# Side-chain recognition between a minibinder and a DUF192 protein

The target is a DUF192 domain-containing protein from Betaproteobacteria. Its binding site combines a helix bearing aromatic, aliphatic and basic side chains with neighbouring loops that mix polar and hydrophobic groups.

Target sequence: MTSKANTIIHDSTGQALVTKLRHADSYFTRLRGLIGSPPLALQEGILISPCKQVHTHFMKYSIDVVFLDKHLTVINKIEAMPPWRVSSYVAVARYVLELPAYTAQDLEPADQLRLETR

Starting binder, a 79-residue minibinder: QTFREIVKKVIKKLNKKGIKLDLEDFDFDEDEEEFEELLKEVRKIDGSERGAEILAIRYLAVELDDNPEFQKAKKYLLQ

Structure prediction before any mutation:
Amino acid sequence: MTSKANTIIHDSTGQALVTKLRHADSYFTRLRGLIGSPPLALQEGILISPCKQVHTHFMKYSIDVVFLDKHLTVINKIEAMPPWRVSSYVAVARYVLELPAYTAQDLEPADQLRLETR
Amino acid sequence: QTFREIVKKVIKKLNKKGIKLDLEDFDFDEDEEEFEELLKEVRKIDGSERGAEILAIRYLAVELDDNPEFQKAKKYLLQ
């Protein structure tokens, strides 16, 4: 029996970026992503794993996209990625965190995130 | 037109571009109903043949994440 984390913490500030985390960690959920979902509310996010590239086709709203390595260290981000776009392929990424637009403003490359269950 | 049939058409396009893929290498059995439901949802958003083709390209991208030939072909197919 496995309990999945629901919270993402920005290590340097101790602040919760996400308190209602969804996981897209199966083949189907990774394909679906946020298609057909309402816009993410504040404190919501989806963690896609494994993932090295995202697209926003079929979306009706912009999102923030954060590429993370296997240690949940920030590689880079795309702020307010509009619908109908494809990101670059990020070979070192193992996760992508998708957030409401403009909620990843304080994240910078090399920042450390961690997962928690609260 | 089923999701499998759409993926088959995309594979044929890639084969013509020199990307050697075989439909039999992809397993549709476990999630077939879920793929068909997702296709229906996508068609509510974009009912064109291109919309369905984009979903199939995304499916292949998930399966072929580390295949550099597919990454090159994907950009071409999504334009």

The target's helix presents Tyr27, Phe28, Arg30, Leu31 and Arg32, while its loops supply Ile35, the stretch from Pro50 to Lys60, and the stretch from Trp84 to Tyr89. The starting binder meets this surface mainly with its second and third helices.

Every structure and binding effect described here is predicted by computation, and none is measured. Each trial mutates the template, meaning the best design so far, and is compared with it. Mutations carry forward only when they improve on the template.

## Phe35Leu + Glu63Met + Pro68Glu

Phe35Leu + Glu63Met + Pro68Glu is expected to enhance affinity greatly, and the variant becomes the template. In the binder's second helix, Phe35 touches the target's Tyr27, Phe28 and Leu31; the smaller leucine keeps only Phe28. In the third helix, methionine takes over from glutamate against the target's Tyr27, plausibly a better companion for an aromatic ring because it is flexible and uncharged. Position 68 has no lasting contact either way, although removing proline may suit the fourth helix. The binder's Asp31 and Leu78 also reach the target's Tyr27 and His55, respectively. No single mutation can claim the gain.

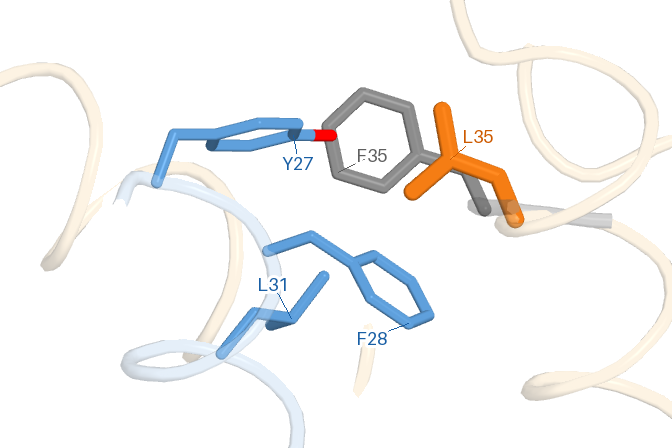
Phe35Leu beside the target's Tyr27, Phe28 and Leu31, with the old side chain in gray, the new one in orange and target residues in blue. Here and below, any dashes link polar atoms that lie close in one sampled model; some don't hold up in repeat predictions, and the text doesn't count them.

## Glu41Phe + Leu55Lys + Val62Ile

Computed binding goes down sharply with Glu41Phe + Leu55Lys + Val62Ile. In the template, Glu41 forms a salt bridge with the target's Arg32, Leu55 rests against its Phe58, and Val62 lies among its Tyr27, Arg30 and Leu31. The variant cannot be placed reliably on the target, so its contacts are unknown. Putting a charged lysine at a hydrophobic contact is one plausible cause.

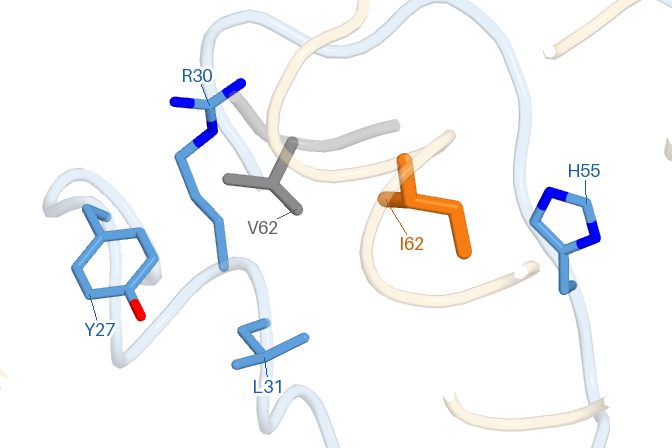
Val62Ile near the target's Tyr27, Arg30, Leu31 and His55, with the variant laid onto the template's pose.

## Ile54Ser + Arg58Val + Asp65Tyr

Ile54Ser + Arg58Val + Asp65Tyr leaves predicted binding about level, so the template stays. Ser54 only grazes the target's His57 and Phe58, against which isoleucine sits firmly. Val58 touches the target's Leu31 and His55 but cannot make arginine's hydrogen bond to the Leu31 backbone. In a binder loop, Tyr65 trades a salt bridge with the target's Arg30 for contact with its Pro50. The fourth helix also gains contacts with the target's Gln53, Val86 and Tyr89, so losses and gains may cancel.

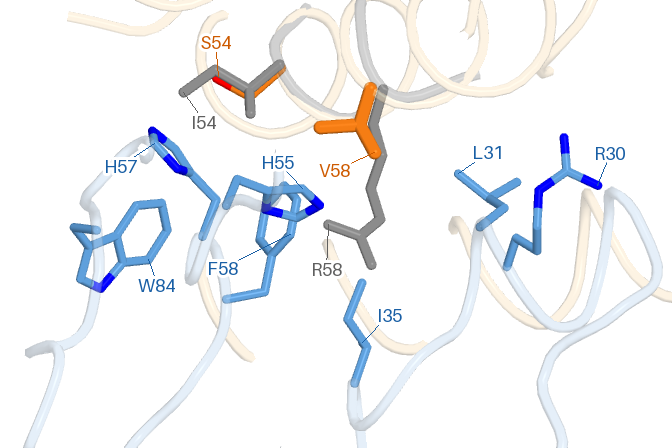
Arg58Val and Ile54Ser among the target's Leu31, Ile35, His55, His57 and Phe58.

## Asp46Asn + Leu55Gln + Asp66Leu

The Asp46Asn + Leu55Gln + Asp66Leu variant comes out far behind in the prediction. The template's Asp46 lies against the target's Trp84 and its Leu55 against Phe58, while Asp66 has no regular partner. Again, no dependable binding arrangement emerges. Both trials with this result put a polar side chain at binder position 55, which suggests that it needs to be hydrophobic, though neither changes it alone.

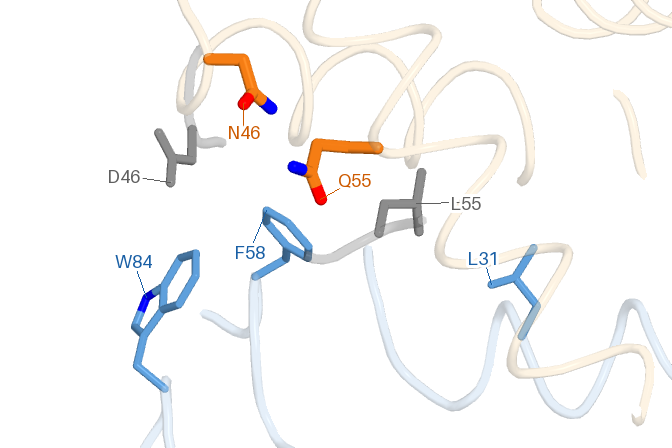
Leu55Gln and Asp46Asn with the target's Leu31, Phe58 and Trp84.

## Glu41Met + Val42Leu

Glu41Met + Val42Leu is predicted to destabilize the complex severely. Methionine gives up the salt bridge to the target's Arg32 and instead lies along Arg32 and Ile35. Leu42 still meets the target's Phe58, as valine does, but the binder's Ile45 and Leu55 both lose that ring. The larger leucine may disturb a close-fitting hydrophobic cluster, an effect that cannot be separated here from the lost charge pair.

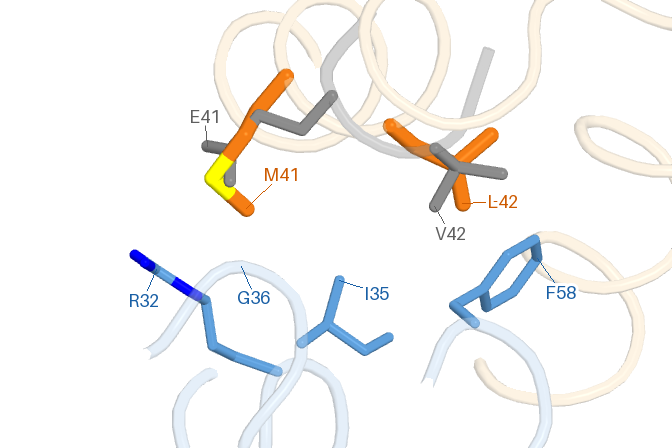
Glu41Met and Val42Leu beside the target's Arg32, Ile35 and Phe58.

## Ile54Ala

On its own, Ile54Ala is expected to hurt binding. Alanine, in the binder's third helix, still touches the target's His57 and Phe58, but a methyl group probably covers much less of those rings than isoleucine does. This strengthens the suspicion that the earlier Ile54Ser was offset by its companion mutations.

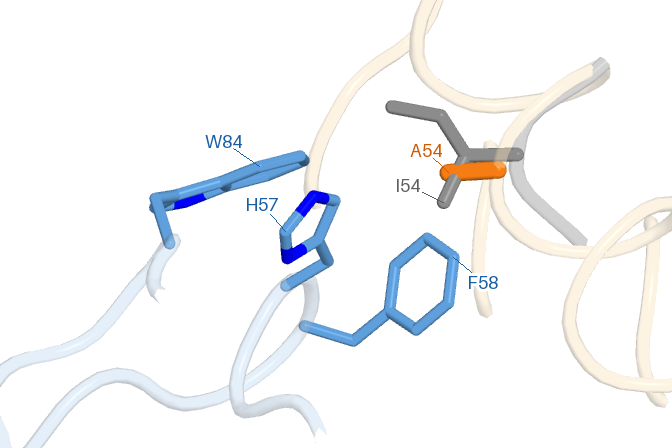
Ile54Ala next to the target's His57, Phe58 and Trp84.

## Glu41Lys + Ile54Glu

With Glu41Lys + Ile54Glu, computed binding goes down. Lys41 loses the salt bridge, carries the same charge as the target's Arg32, and finds no stable partner. Glu54 keeps contact with the target's Phe58 but not His57, and brings a carboxylate to a place that suits hydrocarbon. Either mutation could account for the decline.

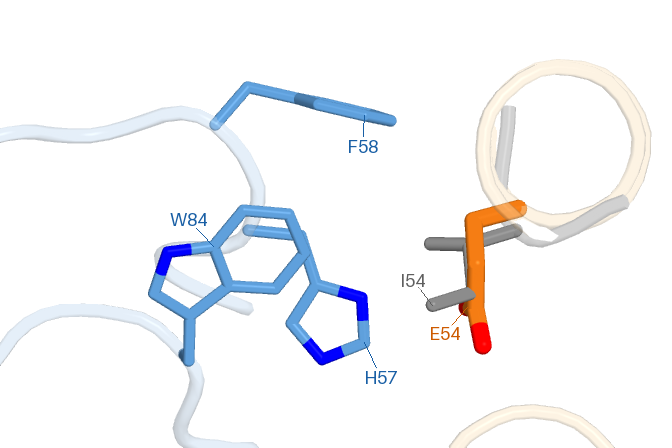
Ile54Glu with the target's His57, Phe58 and Trp84.

## Glu41Tyr + Val62Ile

Glu41Tyr + Val62Ile is expected to make little difference, and is not carried forward. Tyrosine exchanges the salt bridge with the target's Arg32 for contact with its Ile35 and Gly36. Ile62 keeps valine's partners, the target's Tyr27, Arg30 and Leu31. The salt bridge therefore seems replaceable, at least in this combination. Tolerance of an aromatic residue at 41 and isoleucine at 62 also points further toward Leu55Lys as the cause of the earlier large loss.

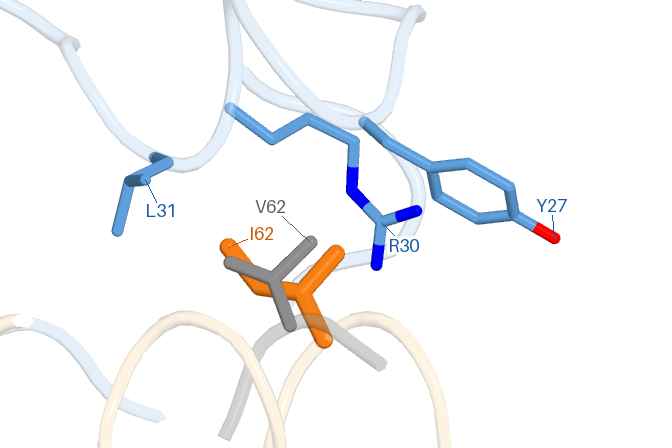
Val62Ile among the target's Tyr27, Arg30 and Leu31.

## Gly51Val

The single mutation Gly51Val is expected to reduce affinity. Glycine, in the binder's third helix, only brushes the target's Phe58, whereas valine presses against it. Added contact is thus no guarantee of improvement. A branched side chain may crowd a ring already surrounded by the binder's Val42, Ile45, Ile54 and Leu55, although the contacts do not establish this.

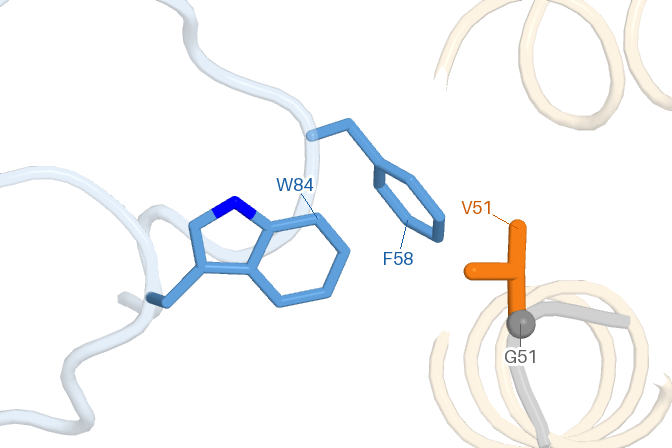
Gly51Val near the target's Phe58 and Trp84.

## Leu38Ala

Leu38Ala lowers computed binding dramatically. From the binder's second helix, leucine reaches the target's Phe28, Leu31, Arg32 and Ile35; alanine retains only a faint touch on Arg32. The damage spreads: the binder's Glu41 loses its salt bridge, Leu55 loses the target's Phe58, and Tyr59 loses the target's Leu31. Since this mutation stands alone, it is good evidence that Leu38 anchors the modelled interface, probably by filling a hydrophobic space and holding its neighbours in register.

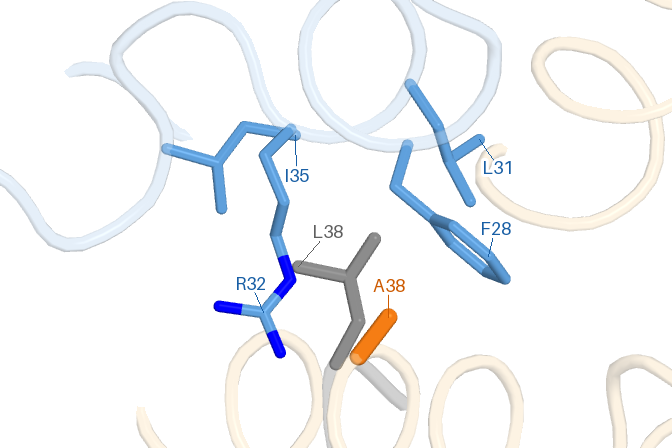
Leu38Ala amid the target's Phe28, Leu31, Arg32 and Ile35.

## Leu35Phe + Gly51Arg

A large predicted destabilization follows Leu35Phe + Gly51Arg. The restored phenylalanine touches the target's Leu31 as well as Phe28, while the binder's Asp31 loses the target's Tyr27. Arg51 extends against the target's Phe58 and Trp84, where glycine hardly makes contact. Together with Gly51Val, this suggests little room for bulk at position 51, but the phenylalanine may share responsibility.

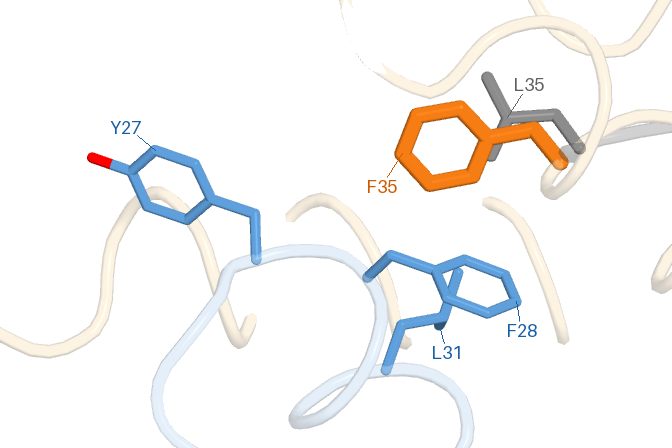
Leu35Phe beside the target's Tyr27, Phe28 and Leu31.

## Gln71His

Gln71His is predicted to stabilize the complex and joins the template. In the binder's fourth helix, glutamine lies against the target's Tyr89. Histidine preserves that contact and adds a hydrogen bond to the target's Gln53. Its flat, polar ring plausibly suits a spot with both an aromatic and an amide neighbour. Nearby, the binder's Glu68 gains contact with Tyr89, and Asp65 gains a backbone hydrogen bond to it, although Leu78 leaves the target's His55.

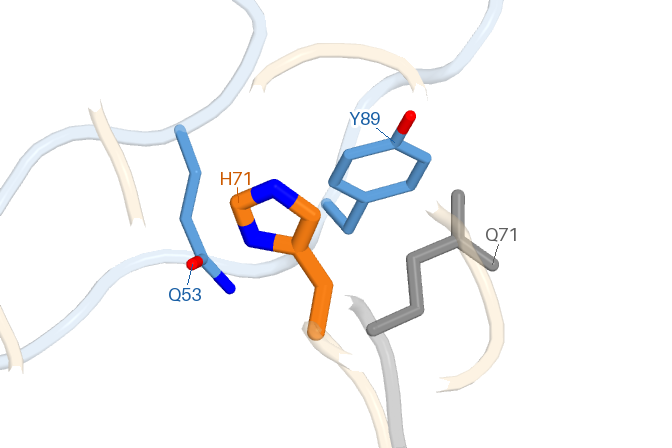
Gln71His with the target's Gln53 and Tyr89.

## Lys75Gln

The prediction puts Lys75Gln behind the template. Lysine, also in the fourth helix, has no persistent target contact, and glutamine only skims the target's Gln53 and Val86. Elsewhere the binder's Arg58 gains a hydrogen bond to the target's His55, while Lys74 loses contact with His55 and Leu38 with Arg32. These scattered shifts do not clearly explain the result.

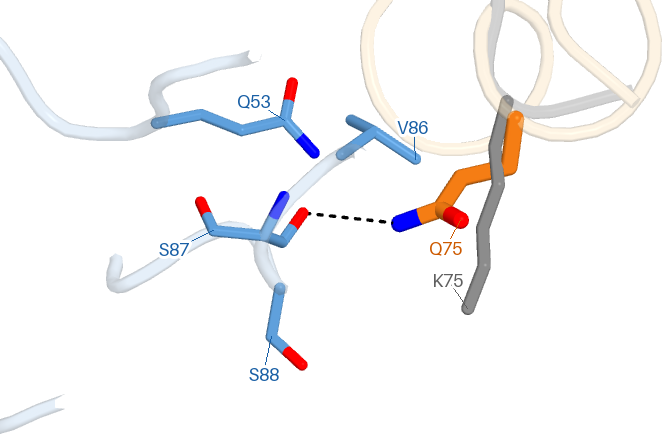
Lys75Gln near the target's Gln53, Val86, Ser87 and Ser88.

## Gly47Pro + Lys74Ala

Computed binding goes up with Gly47Pro + Lys74Ala, and both mutations carry forward. Binder position 47 stays clear of the target, though proline could stiffen its loop. Ala74 surrenders lysine's hydrogen bond to the target's Gln53 and its contact with His55. Meanwhile the binder's His71 settles against Gln53 and Lys75 reaches the target's Val86 and Ser87, while Asp46 leaves Trp84. Shortening residue 74 may let the fourth helix seat better, but the two contributions are not separated.

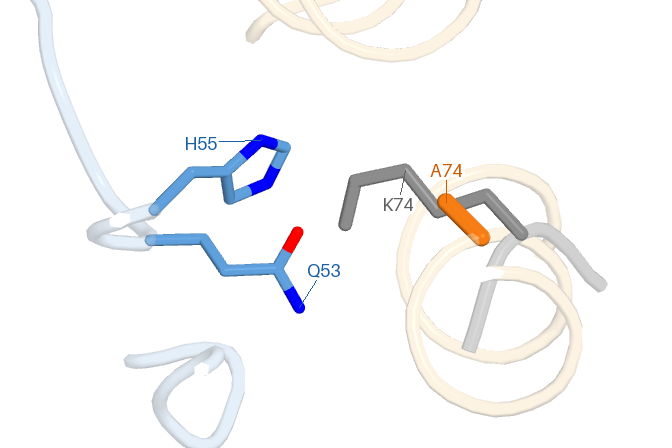
Lys74Ala beside the target's Gln53 and His55.

## Asp31Val + Ile45Lys + Glu68Lys

Asp31Val + Ile45Lys + Glu68Lys is expected to reduce affinity. Val31, in a binder loop, loses aspartate's hydrogen bond to the target's Tyr27 and only lightly meets Phe28. Lys45 abandons isoleucine's contact with the target's Phe58 and places a positive charge near its Lys60. Lys68 lies against the target's Tyr89 much as glutamate does. The lost contacts at 31 and 45 and the likely repulsion offer the readiest explanation.

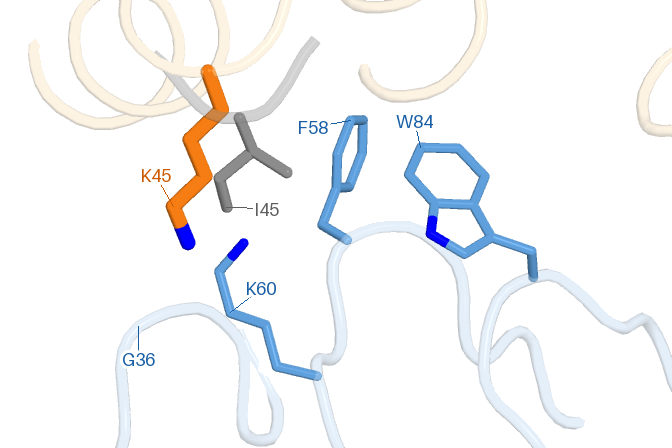
Ile45Lys among the target's Gly36, Phe58, Lys60 and Trp84.

## Glu34Lys + Asp65Pro

Glu34Lys + Asp65Pro is expected to help, and this variant becomes the template. Residue 34 lies against the target's Phe28 with either charge, presumably through the hydrocarbon part of its side chain. Pro65 forfeits aspartate's salt bridge to the target's Lys52, yet keeps the contact with Pro50 and the backbone hydrogen bond to Tyr89. Proline may hold this binder loop in a suitable shape. The binder's Leu35 also gains contact with Phe28, and Leu78 a backbone hydrogen bond to the target's His57. The credit belongs to the pair.

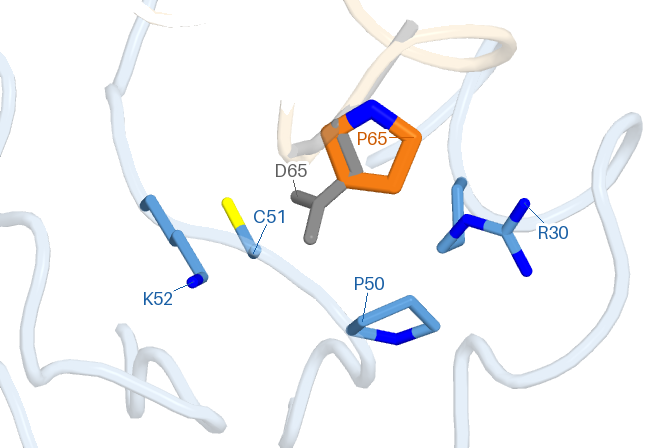
Asp65Pro with the target's Arg30, Pro50, Cys51 and Lys52.

## Arg58Asn + Pro65Ile

The pair Arg58Asn + Pro65Ile is predicted to destabilize the complex. The binder's long Arg58 hydrogen-bonds to the backbone of the target's Leu31 and His55 and lies against Leu31 and Ile35; the shorter asparagine engages only His55. Ile65 broadens proline's contact with the target's Pro50 to include Cys51 and Lys52, but restrains the loop less. The binder's Leu55 also loses the target's Phe58. Reduced reach at 58 may matter, though the level result with Arg58Val in an earlier combination shows that arginine is not always required.

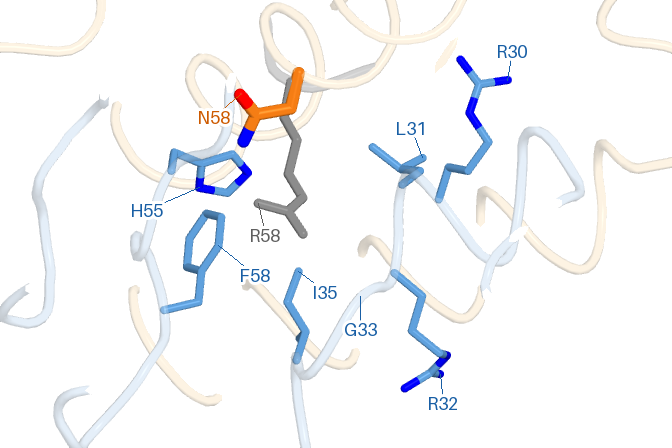
Arg58Asn among the target's Leu31, Arg32, Ile35, His55 and Phe58.

## Leu35Phe + Glu41Met + Glu68Asp

Leu35Phe + Glu41Met + Glu68Asp comes out behind in the prediction, so the template stays. Phe35 again adds contact with the target's Leu31, while the binder's Asp31 and Tyr59 both lose the target's Tyr27. Met41 trades the Arg32 salt bridge for contact with the target's Ile35, and Asp68 adds a hydrogen bond to its Tyr89. Both returns to phenylalanine coincide with lost Tyr27 contacts, hinting that leucine leaves neighbouring residues more room, though position 35 is never changed alone.

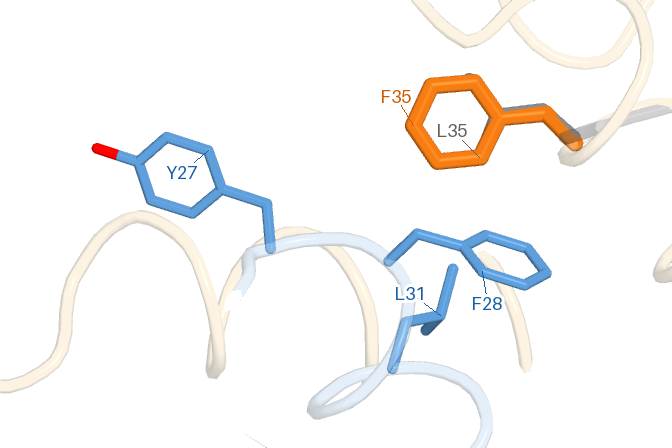
Leu35Phe with the target's Tyr27, Phe28 and Leu31.

## The resulting design

The best design is the template produced by Glu34Lys + Asp65Pro. It also carries Phe35Leu, Gly47Pro, Glu63Met, Pro68Glu, Gln71His and Lys74Ala. It comes out far ahead of the starting binder in the prediction, and its interface is modelled with confidence.

Final sequence: QTFREIVKKVIKKLNKKGIKLDLEDFDFDEDEEKLEELLKEVRKIDPSERGAEILAIRYLAVMLPDNEEFHKAAKYLLQ

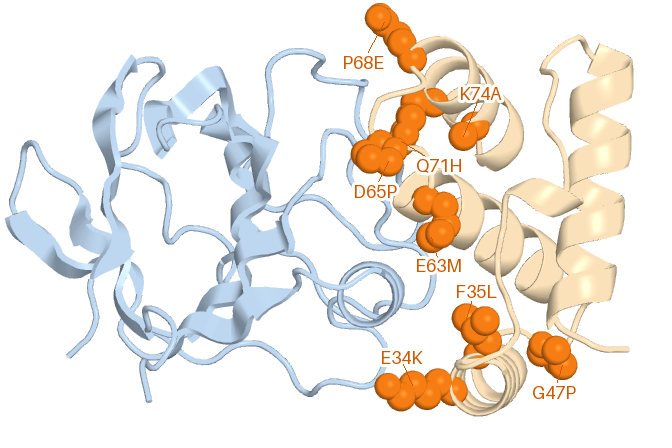
The whole final complex, with the target in pale blue, the binder in pale orange and side chains that differ from the start as orange spheres.

## What this target wants from a binder

The predictions favor a closely fitted hydrophobic centre. The clearest requirements are a substantial aliphatic side chain at binder position 38, against the target's Phe28, Leu31 and Arg32, and another at 54, against its His57 and Phe58. Val42, Ile45 and Leu55 complete the cover of Phe58, with glycine preferred at 51. Along the target's helix, the favored design uses Leu35 beside Phe28 and surrounds Tyr27 with Tyr59, Val62, Met63 and a hydrogen bond from Asp31.

Toward the edges, the predictions favor histidine at binder position 71, between the target's Gln53 and Tyr89, and lysine over glutamine at 75. Prolines at 47 and 65, alanine at 74 and lysine at 34 are supported only in combination. Glu41 and Arg58 make well-matched polar contacts, although each can be replaced in some settings without predicted loss.

The predictions argue against shrinking Leu38, trimming Ile54 to alanine or adding bulk at 51. Less directly, they disfavor a larger residue at 42, phenylalanine at 35, polar side chains at 55, and positive charges facing the target's Arg32 or Lys60.